Engineer: What surface does this antibody Fv cover on its target, a MarR family transcriptional regulator from Streptomycetaceae?

Analyst: It covers a helical face, where aromatic and aliphatic side chains lie between charged ones, and the neighbouring strand and loop. All structures and binding changes here are computed, not measured.

Engineer: The target sequence is: MTLNQEECELLRLISLAAEPVAMSDFFHGIHPPNFPRSAAADDPDREAWVELQLGLYRASISLWKADLVRIVQPANGERPDLVEITDTGRTALA

The starting heavy chain (HC) and light chain (LC) are: VH: EVQLVQSGAEVKKPGESLKISCKGSGYGFADYYVGWVRQMPGKGLEWMGFIGLSNGNTNYAPSFQGQVTISADKSISTAYLQWSSLKASDTAMYYCARIFVLGPSLLPMSWGQGTLVTVSS VL: DIQMTQSPSSLSASVGDRVTITCRASQSISKYLAWYQQKPGKAPKLLIYAASSLESGVPSRFSGSGSGTDFTLTISSLQPEDFATYYCQQTLSTPTTFGQGTKVEIK

This is the structural model for those sequences.
């Protein structure tokens, strides 16, 4: 399986974490918002940013489907799943 | 490959109890979420709720809260759907599915073959 | 709860036809939408997620589009194995909800 840029960056960040992490915690860091908080929902920069967030959502699904990450602490209603990289995931980054 | 194998078809009378099962197997998961979907005869798909296999935490759709019980036995990778007292209106096909969960987003990915439950006098 | 409405409820088509099915959400769901195919007596099969992402193993004649409240599933050239019922699903929020289905029948 060949990883795209977003899948690779997300998996790399997960691999560097000292403890299990939520994948969604990296989304803003990978693609920070570049528009004022008062921007309308249809603002072009806001819409472009939403598309980037959806790209990371798709990347999260891809990593999970391919067993490149595994859930080590399931969500509890207050926090999302916490994941860690698998051996297959480490191989995919090399 | 992930496989979900459901228990066999059931023919029951109103007032009887029932527990159906969904056993997962396959590569790559130490844990996962199992959701349940009802399909009444000739009707569409209805989300019932889900359970996390490792922690037993459940989430029910509002219309199914208190109507069924979702449970699991993580030692055998099995989720259950059960009724304490069946009604004729419970006649339906019941699917389990492995779901991807990210925050509030729920995406059924792999589905079991279904369990037909028929409740009649 | 977000309601999903599909159109049409059923359609008849011939092999080779271009088929379009629409799905409308009662409020914006961004692109958090999935499409499923269900054949009689079988479990649903995921075709598309995130409005336009094709699930692996799904033929490229299937495509999805849309954002906000209006979404479309397109089959560019209908094949005999595509006669089935199709469902959309919003995946934005709980409870997740499905459209009522669109049955595609052979003409």
């Amino acid at each position: 399986m060949t990883l795209n840029q977003e899948e690779c960056e997300l998996l790399r960040l997960i691999s560097l974490a000292a403890e299990p992490v939520a994948m969604s915690d990296f989304f803003h860091g990978i693609h920070p918002p570049n528009f004022p908080r008062s921007a309308a929902a249809d603002d072009p920069d806001r819409e472009a940013w939403v598309e980037l967030q959806l790209g990371l959502y798709r990347a999260s699904i891809s990593l999970w489907k391919a067993d490149l990450v595994r859930i080590v602490q399931p969500a509890n209603g207050e926090r999302p799943d916490l994941v860690e990289i698998t051996d297959t995931g480490r191989t995919a980054l090399a | 490959e992930v496989q979900l194998v459901q228990s066999g078809a059931e023919v029951k009378k109103p007032g009887e109890s029932l527990k159906i099962s969904c056993k997962g197997s396959g590569y790559g998961f130490a844990d996962y979420y199992v959701g349940w979907v009802r399909q009444m005869p000739g009707k569409g798909l209805e989300w019932m709720g889900f359970i996390g296999l490792s922690n037993g935490n459940t989430n029910y759709a509002p219309s199914f809260q208190g109507q069924v019980t979702i449970s699991a036995d993580k030692s055998i990778s099995t989720a259950y759907l059960q009724w304490s007292s069946l009604k004729a209106s419970d006649t339906a096909m019941y699917y389990c599915a492995r779901i991807f969960v990210l925050g509030p987003s729920l995406l059924p990915m792999s589905w079991g073959q279904g369990t037909l439950v028929t409740v009649s006098s | 709860d977000i309601q999903m409405t599909q159109s049409p409820s059923s359609l008849s088509a011939s092999v080779g036809d271009r088929v379009t099915i629409t799905c409308r959400a009662s409020q914006s769901i961004s692109k958090y939408l999935a499409w499923y195919q269900q054949k009689p007596g079988k479990a649903p099969k995921l075709l598309i997620y995130a409005a336009s992402s094709l699930e692996s193993g799904v033929p490229s004649r299937f495509s999805g589009s849309g954002s906000g409240t209006d979404f479309t599933l397109t089959i560019s050239s209908l094949q005999p194995e595509d006669f089935a019922t199709y469902y959309c699903q919003q995946t934005l929020s709980t409870p997740t909800t499905f459209g009522q289905g669109t049955k595609v029948e052979i003409k």

Numbering is sequential along each chain, and residues without HC or LC are the target's. What happens in a trial of HC N57G + LC Y32R?

Analyst: The pair is predicted to be damaging. HC N57 only grazes A75 and N76, while LC Y32 in CDR-L1 rests against L54 and Y57. Arginine may replace that ring poorly, but the variant's pose is uncertain and neither mutation is isolated.

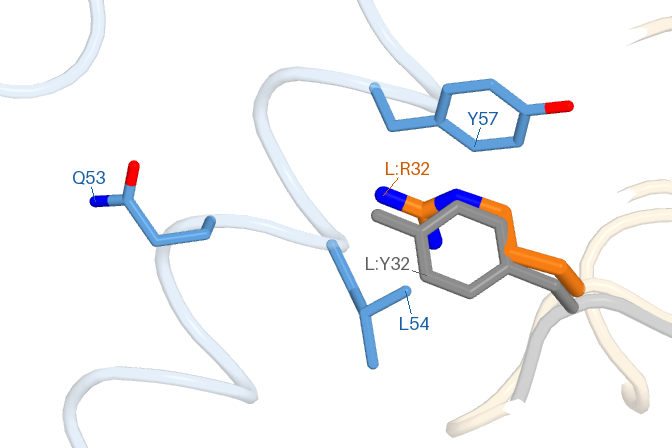
LC Y32R, overlaid on the earlier pose near Q53, L54 and Y57, with the old side chain gray, the new orange and the target blue. In every panel, a dashed line is a polar contact in that particular model; the discussion ignores those that don't recur across predictions.

Engineer: What about LC S53G in CDR-L2?

Analyst: That is a predicted loss. The serine hydrogen-bonds to R58, and glycine has no hydroxyl to offer. This is the likely cost, though the variant has no reliable pose.

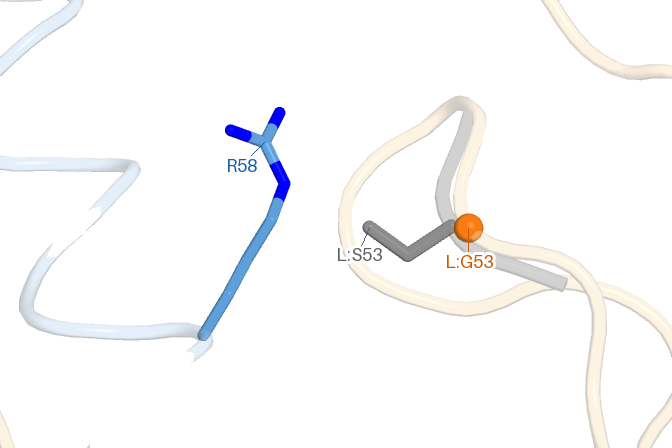
LC S53G beside R58, overlaid on the earlier pose.

Engineer: And HC R98T in CDR-H3?

Analyst: It is predicted to be damaging. The long arginine lies against W64. Threonine probably cannot reach that ring, although its placement is uncertain.

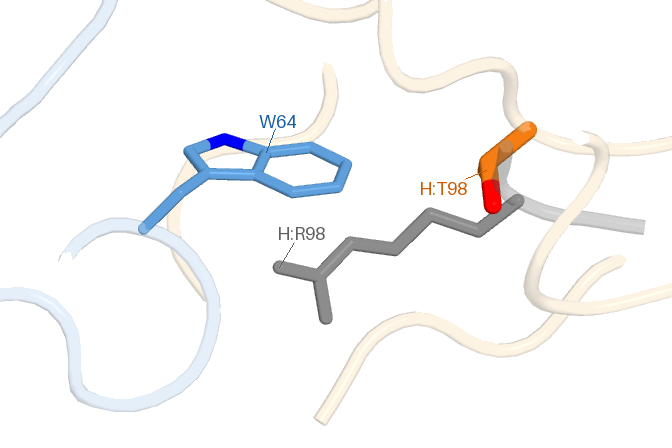
HC R98T beside W64.

Engineer: How does HC F100Y fare, in the same loop?

Analyst: It brings a predicted loss. The phenylalanine sits against S60, I61 and W64. No dependable pose emerges, but an added hydroxyl may be hard to accommodate in this largely nonpolar spot.

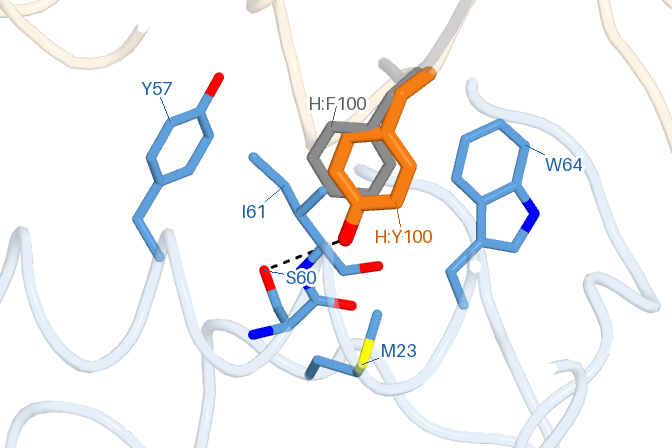
HC F100Y among M23, Y57, S60, I61 and W64.

Engineer: What does HC G28S do in CDR-H1?

Analyst: The prediction is a loss. The glycine only brushes D67, and the variant's pose is unresolved, so contacts don't explain it.

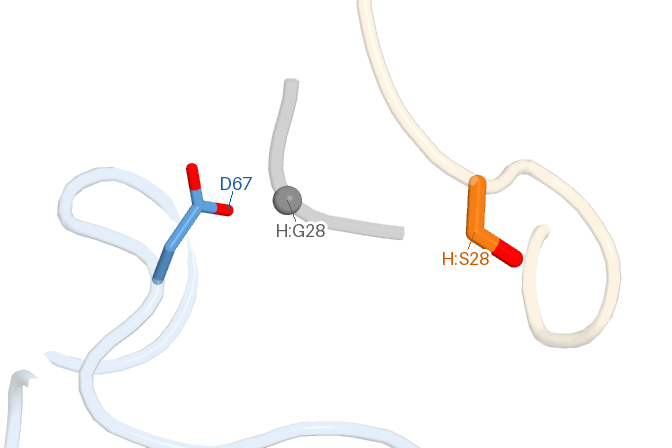
HC G28S near D67, overlaid on the earlier pose.

Engineer: And next door, HC F29W?

Analyst: It is predicted to be tolerated, with no clear change. The phenylalanine hardly meets D67, and the larger ring cannot be placed reliably. The starting design remains the best design so far.

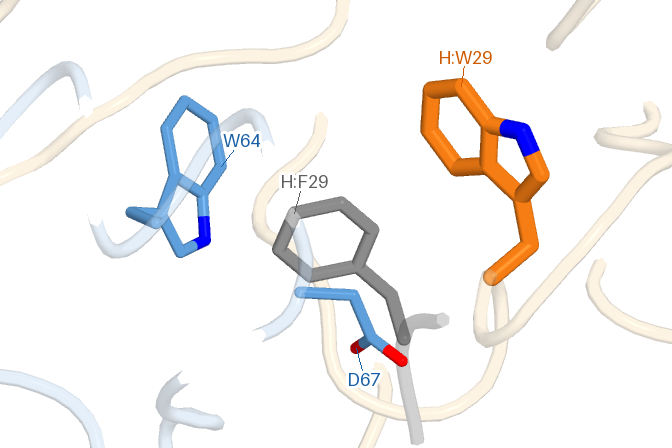
HC F29W near W64 and D67.

Engineer: What comes of HC I99V in CDR-H3?

Analyst: It is predicted to be advantageous and is carried forward. Either residue only skims W64, but HC Y33 now meets I71 and HC M109 meets I61. Removing a methyl group may let neighbours settle closer.

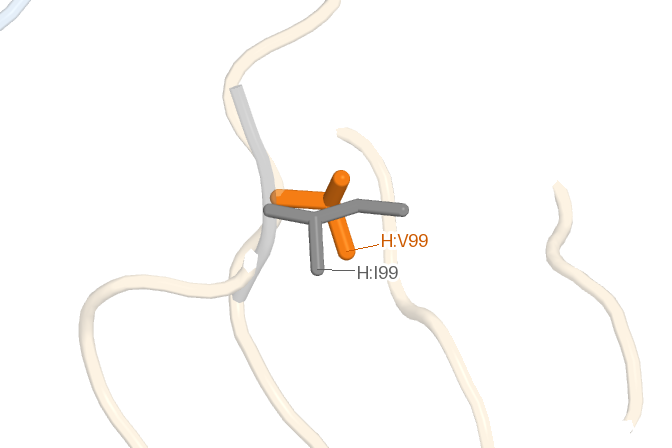
HC I99V, with no target residue close enough to draw.

Engineer: How about HC Y33S + HC F50L?

Analyst: Together they give a predicted gain, and both stay. In CDR-H1, serine gives up the tyrosine's packing on I71, P74 and D81, keeps the hydrogen bond to the A75 backbone and makes one to D81. HC position 50, in CDR-H2, has no steady contact either way.

HC N55 trades packing on P74 for a bond to its backbone, HC N57 meets N76 and HC V101 meets A75, while HC M109 leaves I61. Smaller side chains may let the target's loop nestle in, but neither mutation can be credited alone.

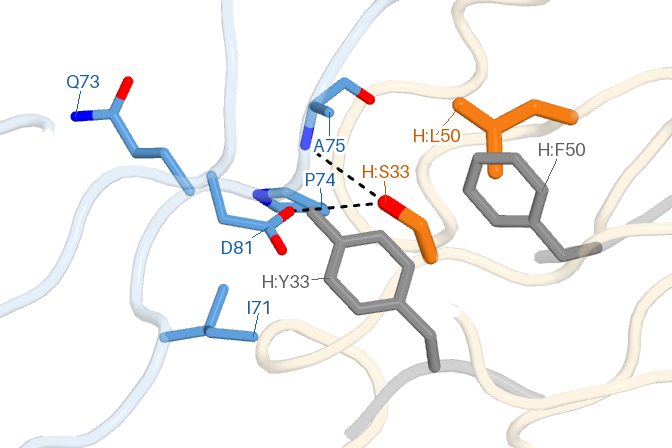
HC Y33S + HC F50L, with I71, Q73, P74, A75 and D81.

Engineer: What follows from LC K31T in CDR-L1?

Analyst: A large predicted loss. The lysine lies along E51 and L54 and forms a salt bridge with E51. Short, neutral threonine would lack both the reach and the charge, though its pose is uncertain.

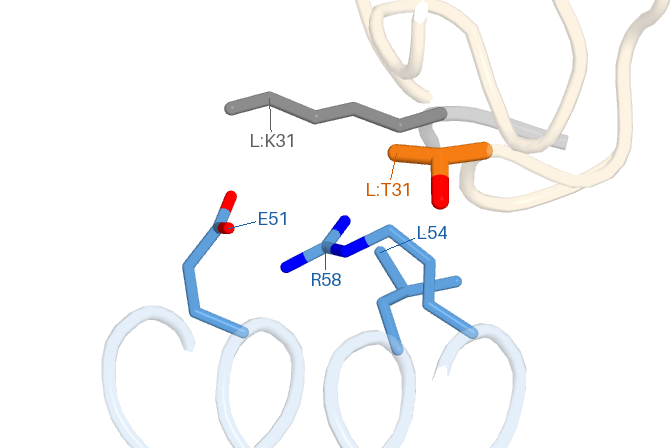
LC K31T near E51, L54 and R58.

Engineer: And a trial of HC D31N + HC S33Y?

Analyst: This is predicted to be damaging. The asparagine grazes R70 as well as I71. The returning tyrosine keeps both hydrogen bonds and packs against I71, P74 and D81, but HC N57 loses its packing with N76, HC F100 with M23 and HC V101 with A75. The ring may hold the loop away, though this trial cannot separate the mutations.

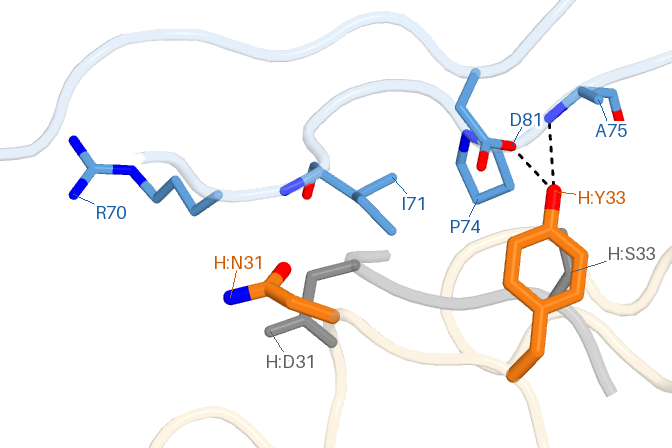
HC D31N + HC S33Y, with R70, I71, P74, A75 and D81.

Engineer: What about HC N59Q + LC S56G?

Analyst: They are predicted to be tolerated, without a gain, and are not kept. In CDR-H2, HC N59 only skirts G77, whereas glutamine bonds to the A75 backbone. LC position 56 stays marginal to K65. HC S54 gains a bond to the V72 backbone, but HC V101 loses packing on A75 and P80 and a backbone bond with D81, so the changes may cancel.

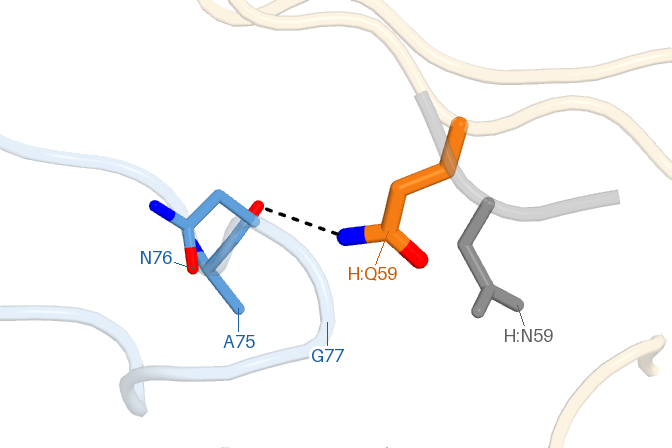
HC N59Q near A75, N76 and G77.

Engineer: How does LC S52K turn out, in CDR-L2?

Analyst: It is a predicted loss. The serine has little contact with R58, and lysine adds a salt bridge to E51. Although LC Y49 now meets R58, LC A50 loses both its packing and its backbone hydrogen bond there. The new bridge apparently does not repay that disturbance.

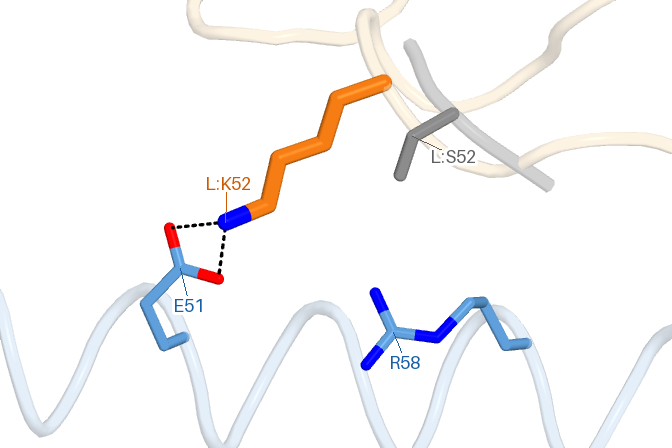
LC S52K with E51 and R58.

Engineer: And LC Y49K, in the framework?

Analyst: It is predicted to be severely damaging. The tyrosine covers I61. No trustworthy pose emerges, but lysine would remove that aromatic surface and put a positive charge near R58 and K65.

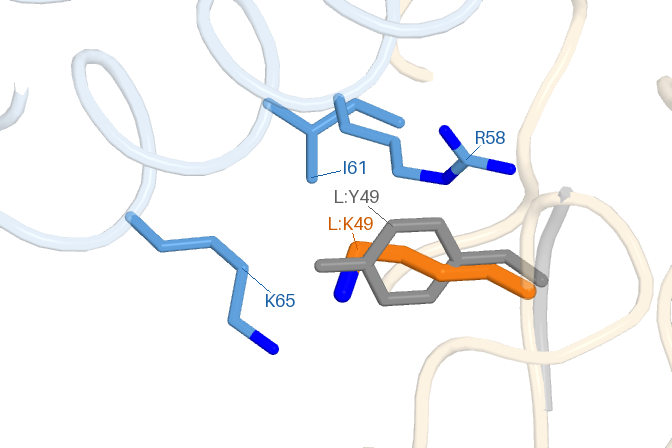
LC Y49K near R58, I61 and K65, overlaid on the earlier pose.

Engineer: What does HC N59M do?

Analyst: Predicted binding is about unchanged, so the asparagine stays. Methionine makes fuller contact with G77, while HC G103 loses its backbone bond to S24. This edge position seems permissive.

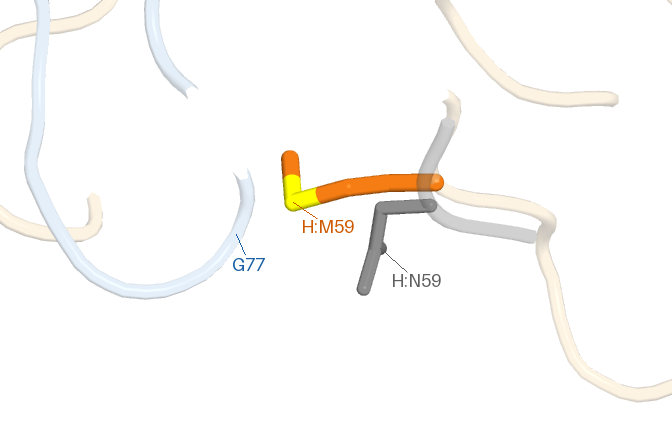
HC N59M beside G77.

Engineer: What about HC F100L?

Analyst: It is predicted to be advantageous and joins the best design so far. The phenylalanine by now contacts M23, I61, W64 and I71. Leucine keeps only I61 and W64, but HC L102 gains I61. Given the tyrosine result, this site seems to prefer a compact nonpolar side chain.

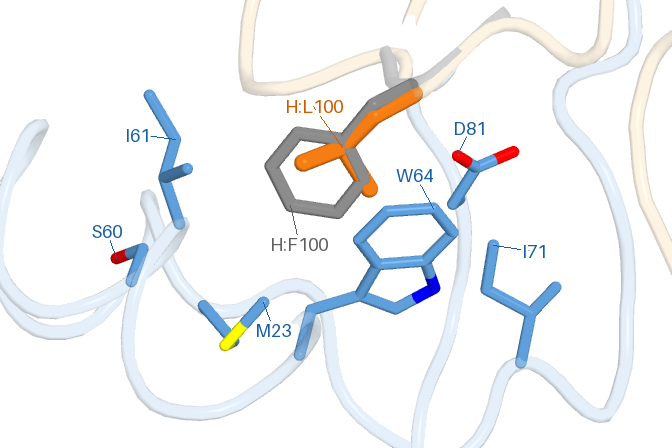
HC F100L among M23, S60, I61, W64, I71 and D81.

Engineer: And HC D31N alone?

Analyst: That is a predicted gain, and it is retained. Aspartate packs against V72, and asparagine adds I71, while HC L100 loses I61. A neutral amide may sit more easily beside these nonpolar residues. This points to HC S33Y as the trouble in the earlier pair, although the background has since changed.

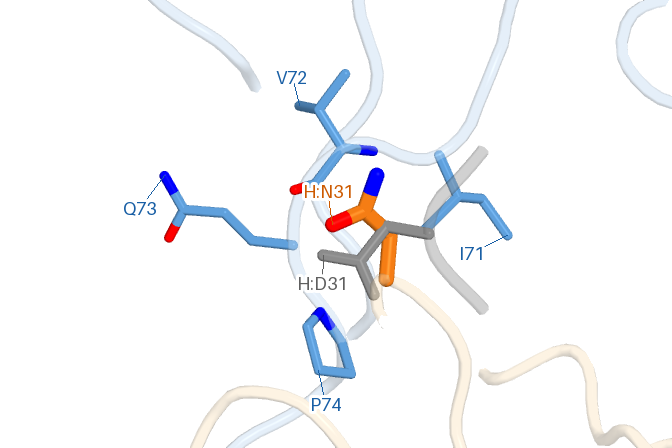
HC D31N beside I71, V72, Q73 and P74.

Engineer: How do HC N31Y + HC L53M fare?

Analyst: The predicted loss is large. Tyrosine still contacts I71 and V72, and methionine in CDR-H2 grazes P74 as leucine does. The contacts explain neither the loss nor which mutation causes it.

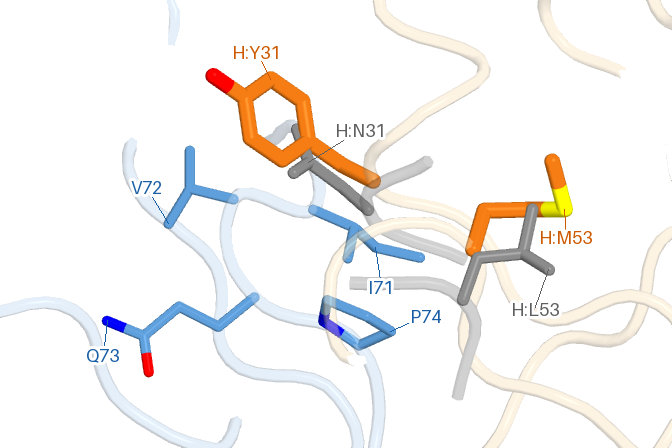
HC N31Y + HC L53M, with I71, V72, Q73 and P74.

Engineer: And HC V101H + HC L102W in CDR-H3?

Analyst: They are predicted to be heavily damaging. Histidine keeps the backbone bonds to D81 but no longer packs against it. Tryptophan gives up S60 and spreads onto W64, I71, D81 and V83, while LC A50, LC S52 and LC S53 all lose hydrogen bonds to R58. The combined bulk may shift the LC away.

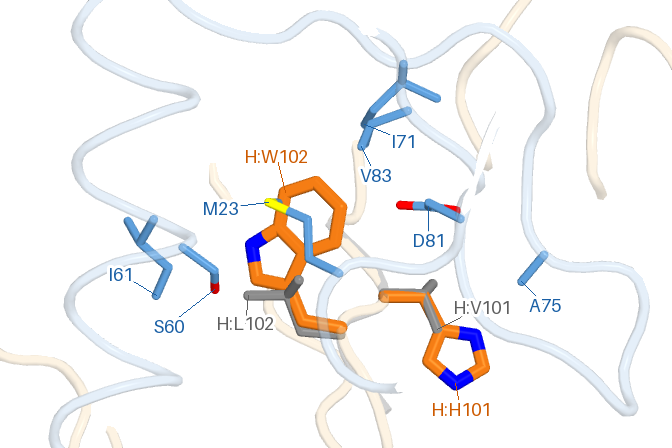
HC V101H + HC L102W among M23, S60, I61, I71, A75, D81 and V83.

Engineer: Which design is best overall?

Analyst: The one carrying HC D31N + HC Y33S + HC F50L + HC I99V + HC F100L. It is predicted to bind far better than the start, with a confidently modelled interface.

Its sequences are: VH: EVQLVQSGAEVKKPGESLKISCKGSGYGFANYSVGWVRQMPGKGLEWMGLIGLSNGNTNYAPSFQGQVTISADKSISTAYLQWSSLKASDTAMYYCARVLVLGPSLLPMSWGQGTLVTVSS VL: DIQMTQSPSSLSASVGDRVTITCRASQSISKYLAWYQQKPGKAPKLLIYAASSLESGVPSRFSGSGSGTDFTLTISSLQPEDFATYYCQQTLSTPTTFGQGTKVEIK

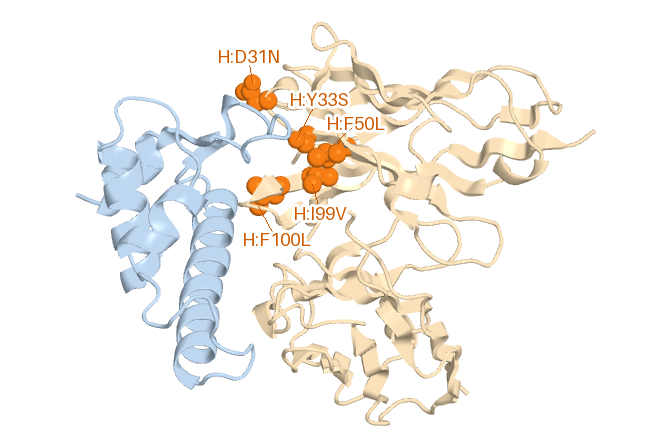
The final complex, target pale blue and binder pale orange, with changed side chains as orange spheres.

Engineer: So what does this target want from a binder?

Analyst: The predictions favor compact nonpolar residues at HC 99 to 102, in the loop covering M23, Y57, I61, W64, I71 and P80, with the long HC R98 against W64. Along the target's strand and loop, they favor a neutral amide at HC 31, hydrogen bonding from HC N55 and HC N57, and the smaller HC S33 and HC L50 as a pair.

On the helix, they favor LC K31 opposite E51, aromatic rings at LC 32 and LC 49, and hydrogen bonds from LC A50, LC S52 and LC S53 to R58. They disfavor extra bulk in CDR-H3, positive charges replacing those LC rings, and new contacts made at the expense of the bonds to R58.